Substitutions in a minibinder against a DUF6968 domain-containing protein

The surface covered by the binder combined a loop rich in hydrophobic side chains, a strand displaying a tyrosine and accessible backbone groups, and part of a neighbouring helix. It belonged to a DUF6968 domain-containing protein from the Vibrio harveyi group, and the binder was a helical protein of 85 residues. All structures and binding effects were predicted by computation, not measured experimentally.

Target sequence: METYTICEAKYFVTIPVENSQASEVRKVIFRISQPVPYDLPRLQGIKMHVCIVNIEGLEAEKRLYGVSSLQALCLAIQHISIKLREFKASRFVFYSDSALTCPFDMLSTHFLEDFLDKS

Starting binder sequence: SEKLDRLAYEFVQEVQAAAKAIKGKEPSKSVIEFAIKVLFNVIENEQYTLDIAYRALMKVMGEENEELVKEIVKIIERLKKKAQQ

Predicted starting complex, target first:
Amino acid sequence: METYTICEAKYFVTIPVENSQASEVRKVIFRISQPVPYDLPRLQGIKMHVCIVNIEGLEAEKRLYGVSSLQALCLAIQHISIKLREFKASRFVFYSDSALTCPFDMLSTHFLEDFLDKS
Amino acid sequence: SEKLDRLAYEFVQEVQAAAKAIKGKEPSKSVIEFAIKVLFNVIENEQYTLDIAYRALMKVMGEENEELVKEIVKIIERLKKKAQQ
């Protein structure tokens, strides 16, 4: 499938090494592609859309499906938030720089999770 | 993909049959579309569990259709396993 990236962010992540005080460092790229119609030739008139989301460096490419392009996009964004909770539980730490001087929590800065889940 | 297209066709046939058996009528086109997107997300993304599928379908179809929703989730579970073979 040919894709067109509509947004991306490049970060660095530290990943704890099992049974070690050291951490692995990886470059990570978050990418969302333009949602596009998904063709179902055997089901004439059925509307479906797909949105591709990449967390390059940490998982294989994912496809999220919706009945509209907006729904597919929303599900792609939600996929990122769900994976971020999994990464946080595994003690991954994200940095904006390769020198690892500026750690940040994407759930707080991109999804306002610390501010929304108490209300 | 050809695999998802074939699975969606089989899914729609089975859902329509279940709806006829349980409710006496076929679901609307928009319900079918929503159910297909749930099927695809369950097949392709492990974060889309069968519990999420059940809850999403209940929201769209309403509690009066819980028996049919349970049957649709059973169909989704079977087709997910078929997709993995």

In the starting model, the binder's first helix lay against target Leu40, Pro41, Arg42 and Leu43. Its second helix ran from target Gly45 past Met48 to Tyr65, and the following loop reached target His79 and Ile82. Each variant was made by substitution in the best binder so far, the running best, and compared with it.

The first variant carried Leu4Arg, in the first helix, where the leucine had only grazed target Tyr38 and Tyr65. The predicted effect was strongly negative. No reliable bound arrangement emerged, so the arginine's contacts were unknown. A long, charged side chain may have been hard to accommodate beside these aromatic rings.

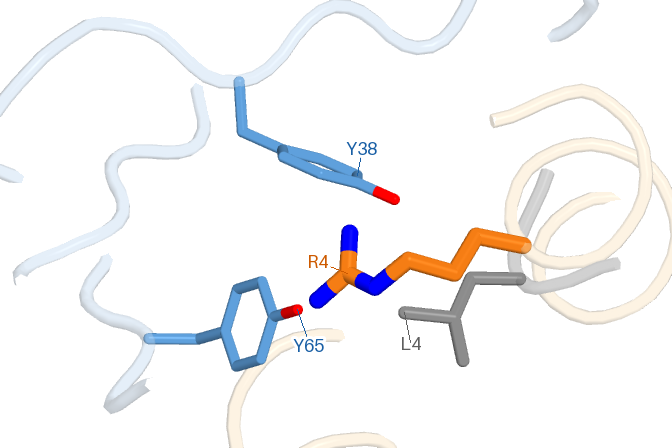
Leu4Arg is overlaid on the earlier design's pose near target Tyr38 and Tyr65, with the old side chain gray, the new one orange and target residues blue. Here and below, any dashes link polar atoms that lie close in one sampled model; only those that persist from model to model count as bonds in the text.

Phe40Tyr added a hydroxyl to a second-helix ring that had rested against target Tyr38, Leu40 and Tyr65. The modelled interaction became weaker. The tyrosine kept those partners and reached target Met48, while binder Ile36 gained contact with target Leu40. The cost of placing a polar group in a largely hydrophobic patch may have outweighed the extra packing.

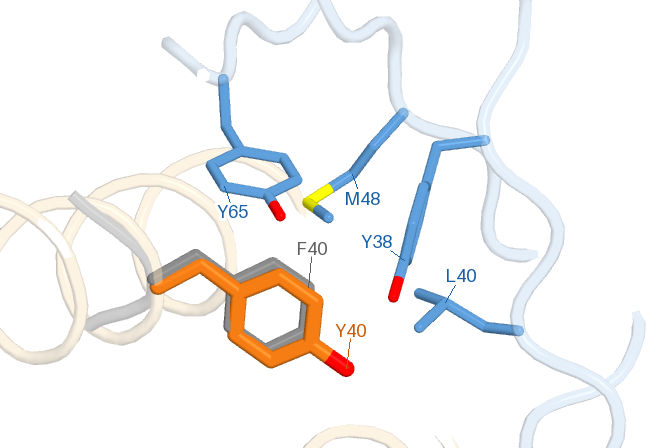
Phe40Tyr is shown with target Tyr38, Leu40, Met48 and Tyr65.

At the end of the second helix, Glu44Tyr replaced a glutamate that had both lain against target Tyr65 and hydrogen-bonded to it. This had a large negative predicted effect. The new ring still touched Tyr65, but the hydrogen bond was gone, and a new salt bridge between binder Glu46 and target Lys62 apparently could not compensate.

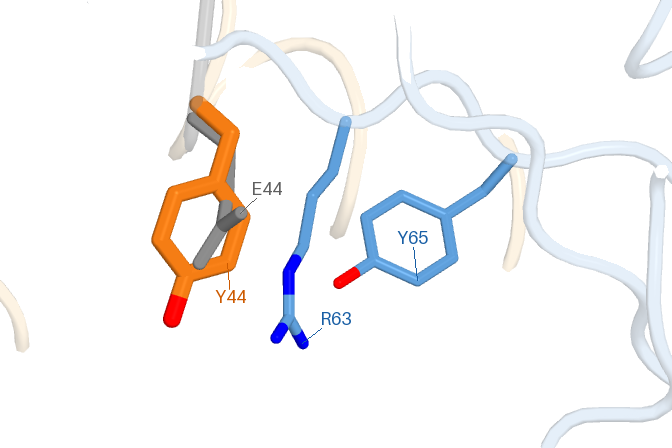
Glu44Tyr is shown with target Arg63 and Tyr65.

Ala8Leu/Phe40Tyr enlarged a first-helix alanine in marginal contact with target Leu40 and Leu43, and again altered the ring facing target Tyr38, Leu40 and Tyr65. The modelled interaction was much weaker, and the binder could not be placed with confidence. Because Phe40Tyr alone had cost less, the leucine probably added to the damage, perhaps by crowding the target loop.

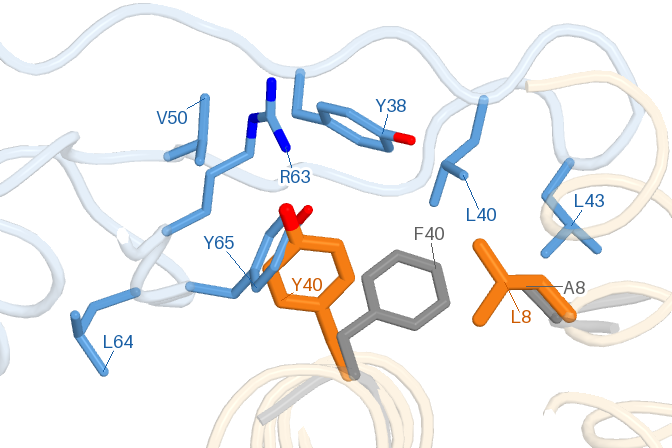
Ala8Leu/Phe40Tyr is overlaid on the earlier pose among target residues including Tyr38, Leu40, Leu43 and Tyr65.

Tyr54Phe removed a hydroxyl from a third-helix residue that had made no consistent contact with the target. The predicted effect was positive, and this variant became the running best. The phenylalanine had no lasting target partner either, so its contacts did not explain the gain. An indirect effect on how the binder's helices packed together was one possibility.

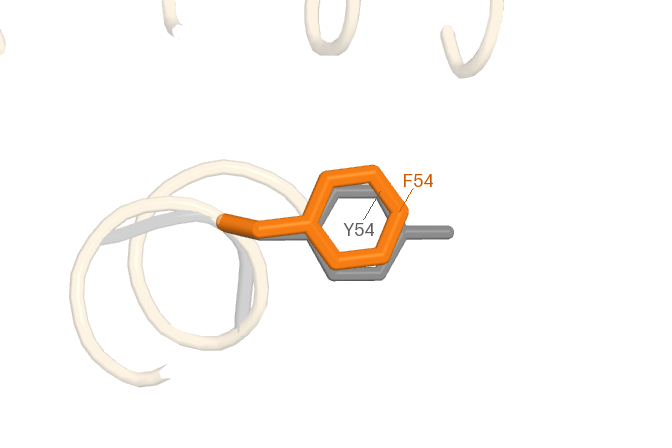
Tyr54Phe is shown with no target residue close enough to draw.

With Phe54 carried forward, Phe40Leu exchanged the ring that now touched target Tyr38, Leu40, Met48 and Tyr65 for a smaller aliphatic side chain. The modelled interaction was essentially unchanged. The leucine retained target Tyr38 and Tyr65, and binder Ile36 picked up target Ile46. Hydrophobic character thus seemed to matter more here than aromaticity.

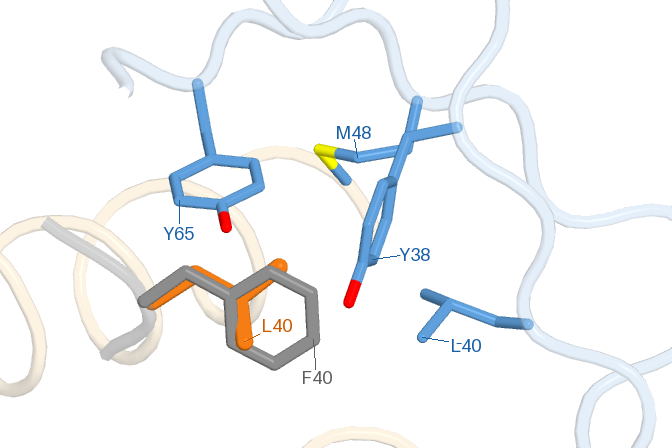
Phe40Leu is shown with target Tyr38, Leu40, Met48 and Tyr65.

Ile36Asn/Glu44Asp altered two second-helix residues, an isoleucine lying against target Met48 and the glutamate bonded to target Tyr65. A strongly negative effect was predicted, with no dependable model of the complex. Asparagine would be a poor partner for a nonpolar methionine, and aspartate might be too short to reach the tyrosine, but the two contributions could not be separated.

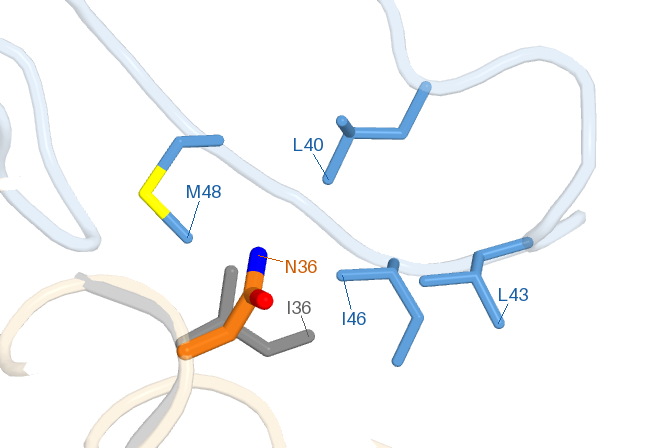
Ile36Asn is overlaid on the earlier pose beside target Leu40, Leu43, Ile46 and Met48.

At the binder's amino terminus, Ser1Asp replaced a residue joined to target Tyr38 by a backbone hydrogen bond. The predicted effect was neutral, and serine was retained. The aspartate formed a salt bridge with target Arg63 instead, and a close approach of like charges between binder Arg6 and target Arg42 disappeared. Trading polar contacts at a probably mobile chain end appeared to bring little net benefit.

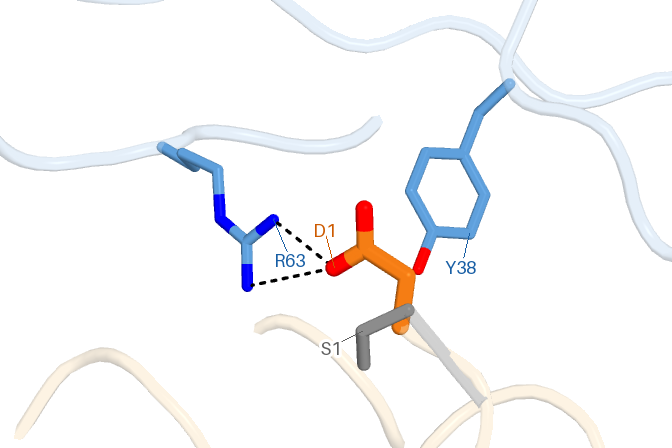
Ser1Asp is shown with target Tyr38 and Arg63.

Glu33Gln/Asn41Arg changed two residues of the second helix. The glutamate had touched target Ile46 and Lys47 and hydrogen-bonded to the Lys47 backbone, while the asparagine had lain against target Tyr65 and bonded to its backbone. The modelled interaction weakened sharply, leaving no trustworthy binding geometry. Arginine was unlikely to reproduce the close fit of a short amide against a strand, although the lost charge at binder position 33 could also have been responsible.

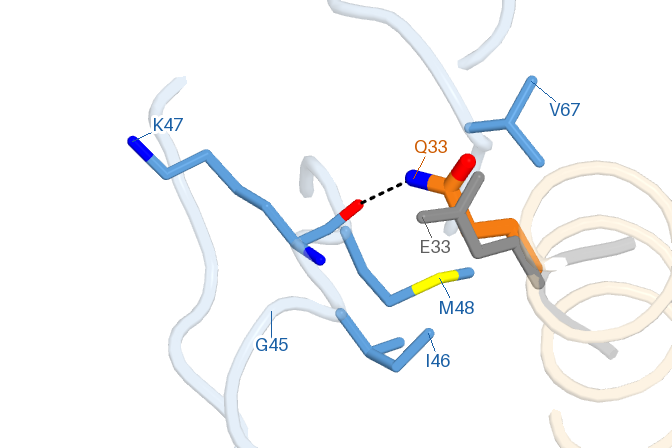
Glu33Gln is shown with target Gly45, Ile46, Lys47, Met48 and Val67.

Asp5Leu replaced a first-helix aspartate that had nestled against target Leu40, Pro41 and Arg42, forming a salt bridge to the arginine and a hydrogen bond to its backbone. The predicted effect was large and negative. Leucine kept only the packing against Leu40 and Pro41. Binder Glu2 also lost its salt bridge to target Arg42, and binder Phe40 lost contact with target Met48. The aspartate's polar bonds probably anchored this loop, and relief of the like-charge approach between binder Arg6 and target Arg42 did not make up for them.

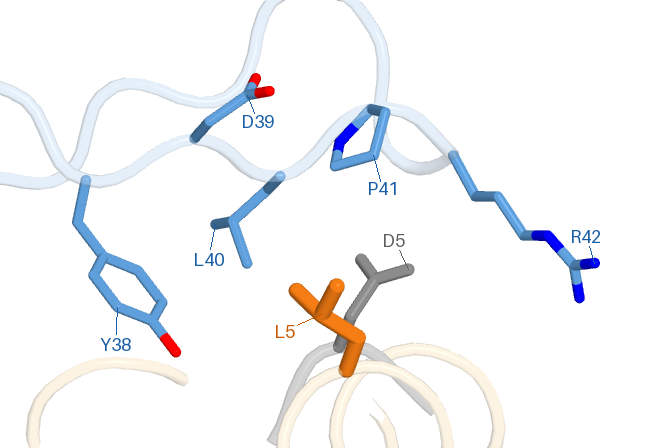
Asp5Leu is shown with the target loop from Tyr38 to Arg42.

Ser1Asn/Ala8Met changed the terminal serine bonded to target Tyr38 and the alanine that brushed target Leu40 and Leu43. A much weaker modelled interaction resulted. The asparagine scarcely reached Tyr38, and although the methionine lay against Leu40, binder Asp5, Glu33 and Lys37 lost their packing with target Leu40, Lys47 and Val67, respectively. Bulk at position 8 may have wedged the surfaces apart, as suspected with leucine, but neither enlargement was tested alone.

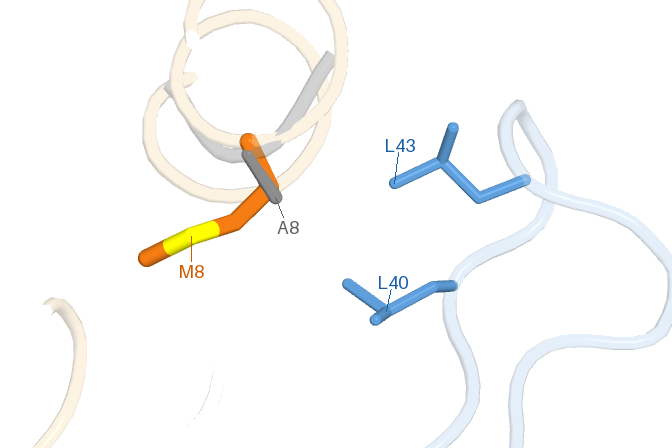
Ala8Met is shown with target Leu40 and Leu43.

Tyr9Phe took the hydroxyl from a first-helix ring resting on target Arg42 and Leu43. No appreciable change was predicted, and the running best stood. Phenylalanine made the same contacts, suggesting that the hydroxyl contributed little.

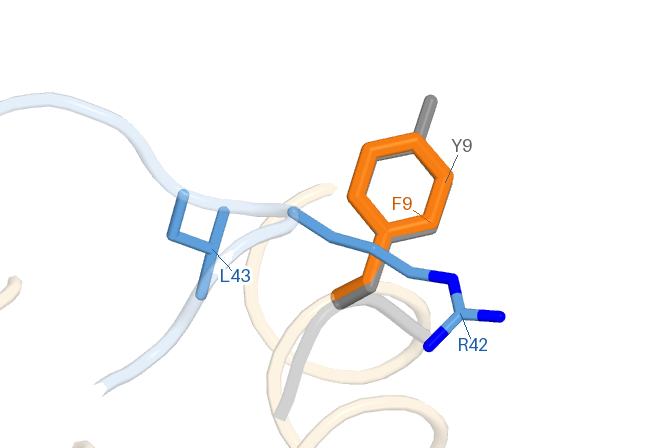
Tyr9Phe is shown with target Arg42 and Leu43.

Lys37Met/Phe40Leu altered the middle of the second helix. The lysine had stretched across target Met48, Tyr65, Gly66, Val67 and Gln71, and the phenylalanine had touched target Tyr38, Leu40, Met48 and Tyr65. The modelled interaction became stronger, and both substitutions joined Phe54 in the running best. The methionine lay against target Met48, Gly66 and Val67, the leucine met target Tyr38, Met48 and Tyr65, and binder Ala8 settled onto target Leu40. Since Phe40Leu alone had been neutral, the gain probably depended on Lys37Met, by itself or together with the leucine. The lysine had formed no salt bridge with the target, so an uncharged, similarly flexible chain plausibly covered this patch without the cost of burying a charge.

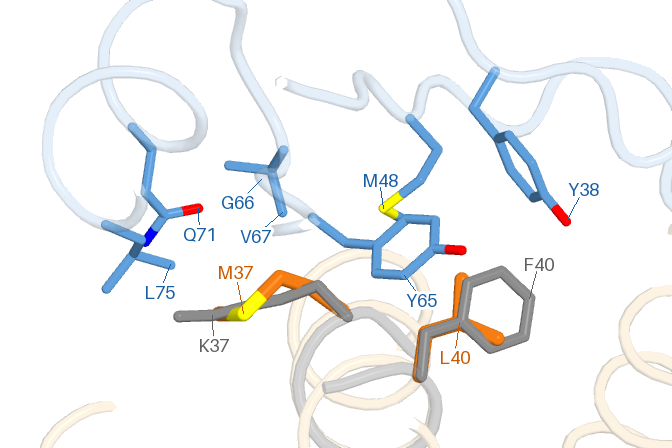
Lys37Met/Phe40Leu is shown among target residues including Tyr38, Met48, Tyr65, Gly66 and Val67.

Lys59Ala shortened a third-helix side chain that had no persistent target partner. Its predicted effect was neutral, and it was not kept. The alanine likewise formed no stable contact, consistent with a position outside the interface.

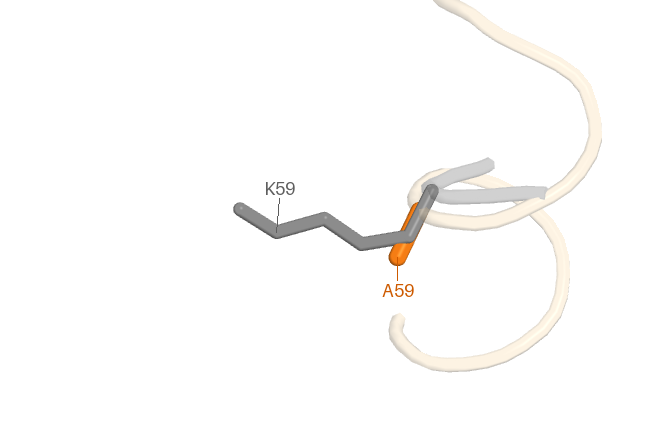
Lys59Ala is shown with no target residue near enough to draw.

Ala8Ser added a hydroxyl to the small side chain now resting on target Leu40. The modelled interaction stayed about the same, so alanine remained. Serine preserved the contact, which suggested that small size mattered more here than strict hydrophobicity.

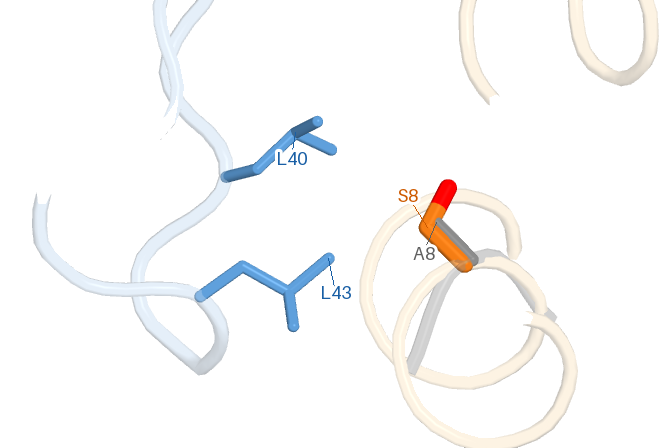
Ala8Ser is shown with target Leu40 and Leu43.

Tyr9Lys/Gln47Asp replaced the ring lying on target Arg42 and Leu43, along with a loop glutamine that had hydrogen-bonded to target His79 and touched Ile82. The pair had little predicted effect and was not adopted. The lysine kept only Arg42, while the aspartate kept Ile82, lost the hydrogen bond and approached the like charge of target Glu86. Binder Asn45 exchanged its bond to the target Arg63 backbone for packing against Leu64. The contacts did not readily explain this tolerance, though these peripheral positions may have contributed little.

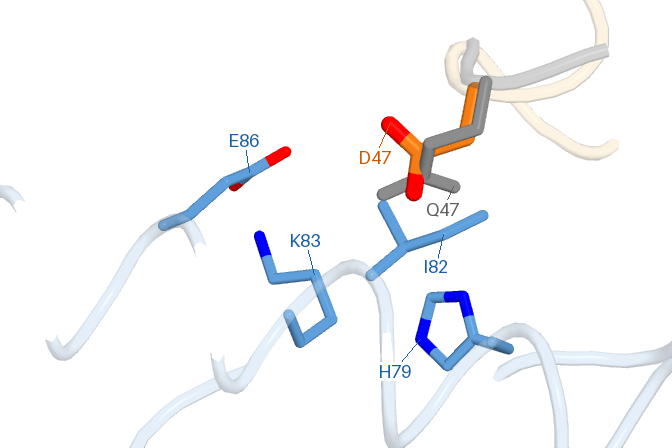
Gln47Asp is shown with target His79, Ile82, Lys83 and Glu86.

Lys59Ala/Lys70Arg changed lysines in the third and fourth helices, neither of which had consistently touched the target. The predicted effect was negligible, leaving the running best in place. Neither new residue engaged the target steadily, which probably accounted for the result.

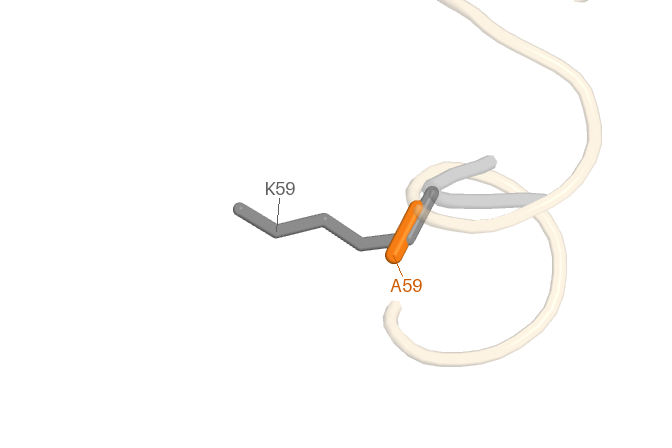
Lys59Ala from the paired variant is shown with no target residue within drawing range.

The best design overall was Lys37Met/Phe40Leu/Tyr54Phe, which had a confidently predicted interface and a stronger modelled interaction than the starting binder.

Final binder sequence: SEKLDRLAYEFVQEVQAAAKAIKGKEPSKSVIEFAIMVLLNVIENEQYTLDIAFRALMKVMGEENEELVKEIVKIIERLKKKAQQ

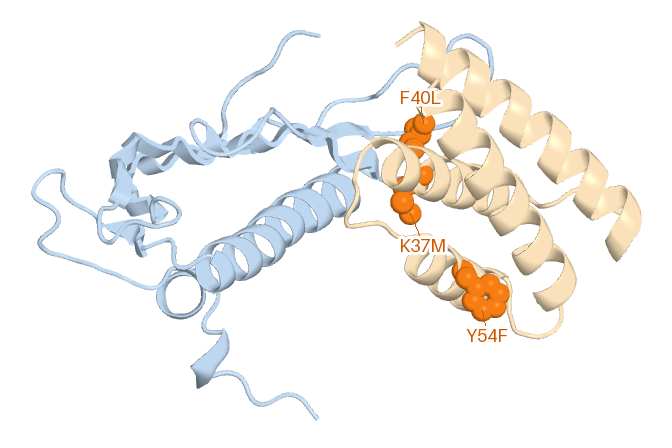
The whole final complex is shown with the target pale blue, the binder pale orange and the side chains of Lys37Met/Phe40Leu/Tyr54Phe as orange spheres.

Taken together, the predictions favored a binder with a nonpolar centre flanked by well-placed polar bonds. At the centre, they favored methionine at binder position 37 against target Met48, Gly66 and Val67, together with leucine at position 40 against target Tyr38 and Tyr65. Phenylalanine had served about as well at position 40 alongside Lys37, whereas tyrosine had not. The best-supported polar anchors were binder Asp5, facing target Arg42, and binder Glu44, bonded to target Tyr65. Paired substitutions gave less direct support for keeping the binder's hydrophobic Ile36, its backbone-binding Glu33 and Asn41, and a small residue at position 8. Away from the interface, phenylalanine was preferred to tyrosine at binder position 54, while positions 1, 9, 47, 59 and 70 each accepted some change without gain. The predictions argued against arginine at binder position 4, against trading either acidic anchor for a bulky uncharged side chain, and probably against added bulk at position 8.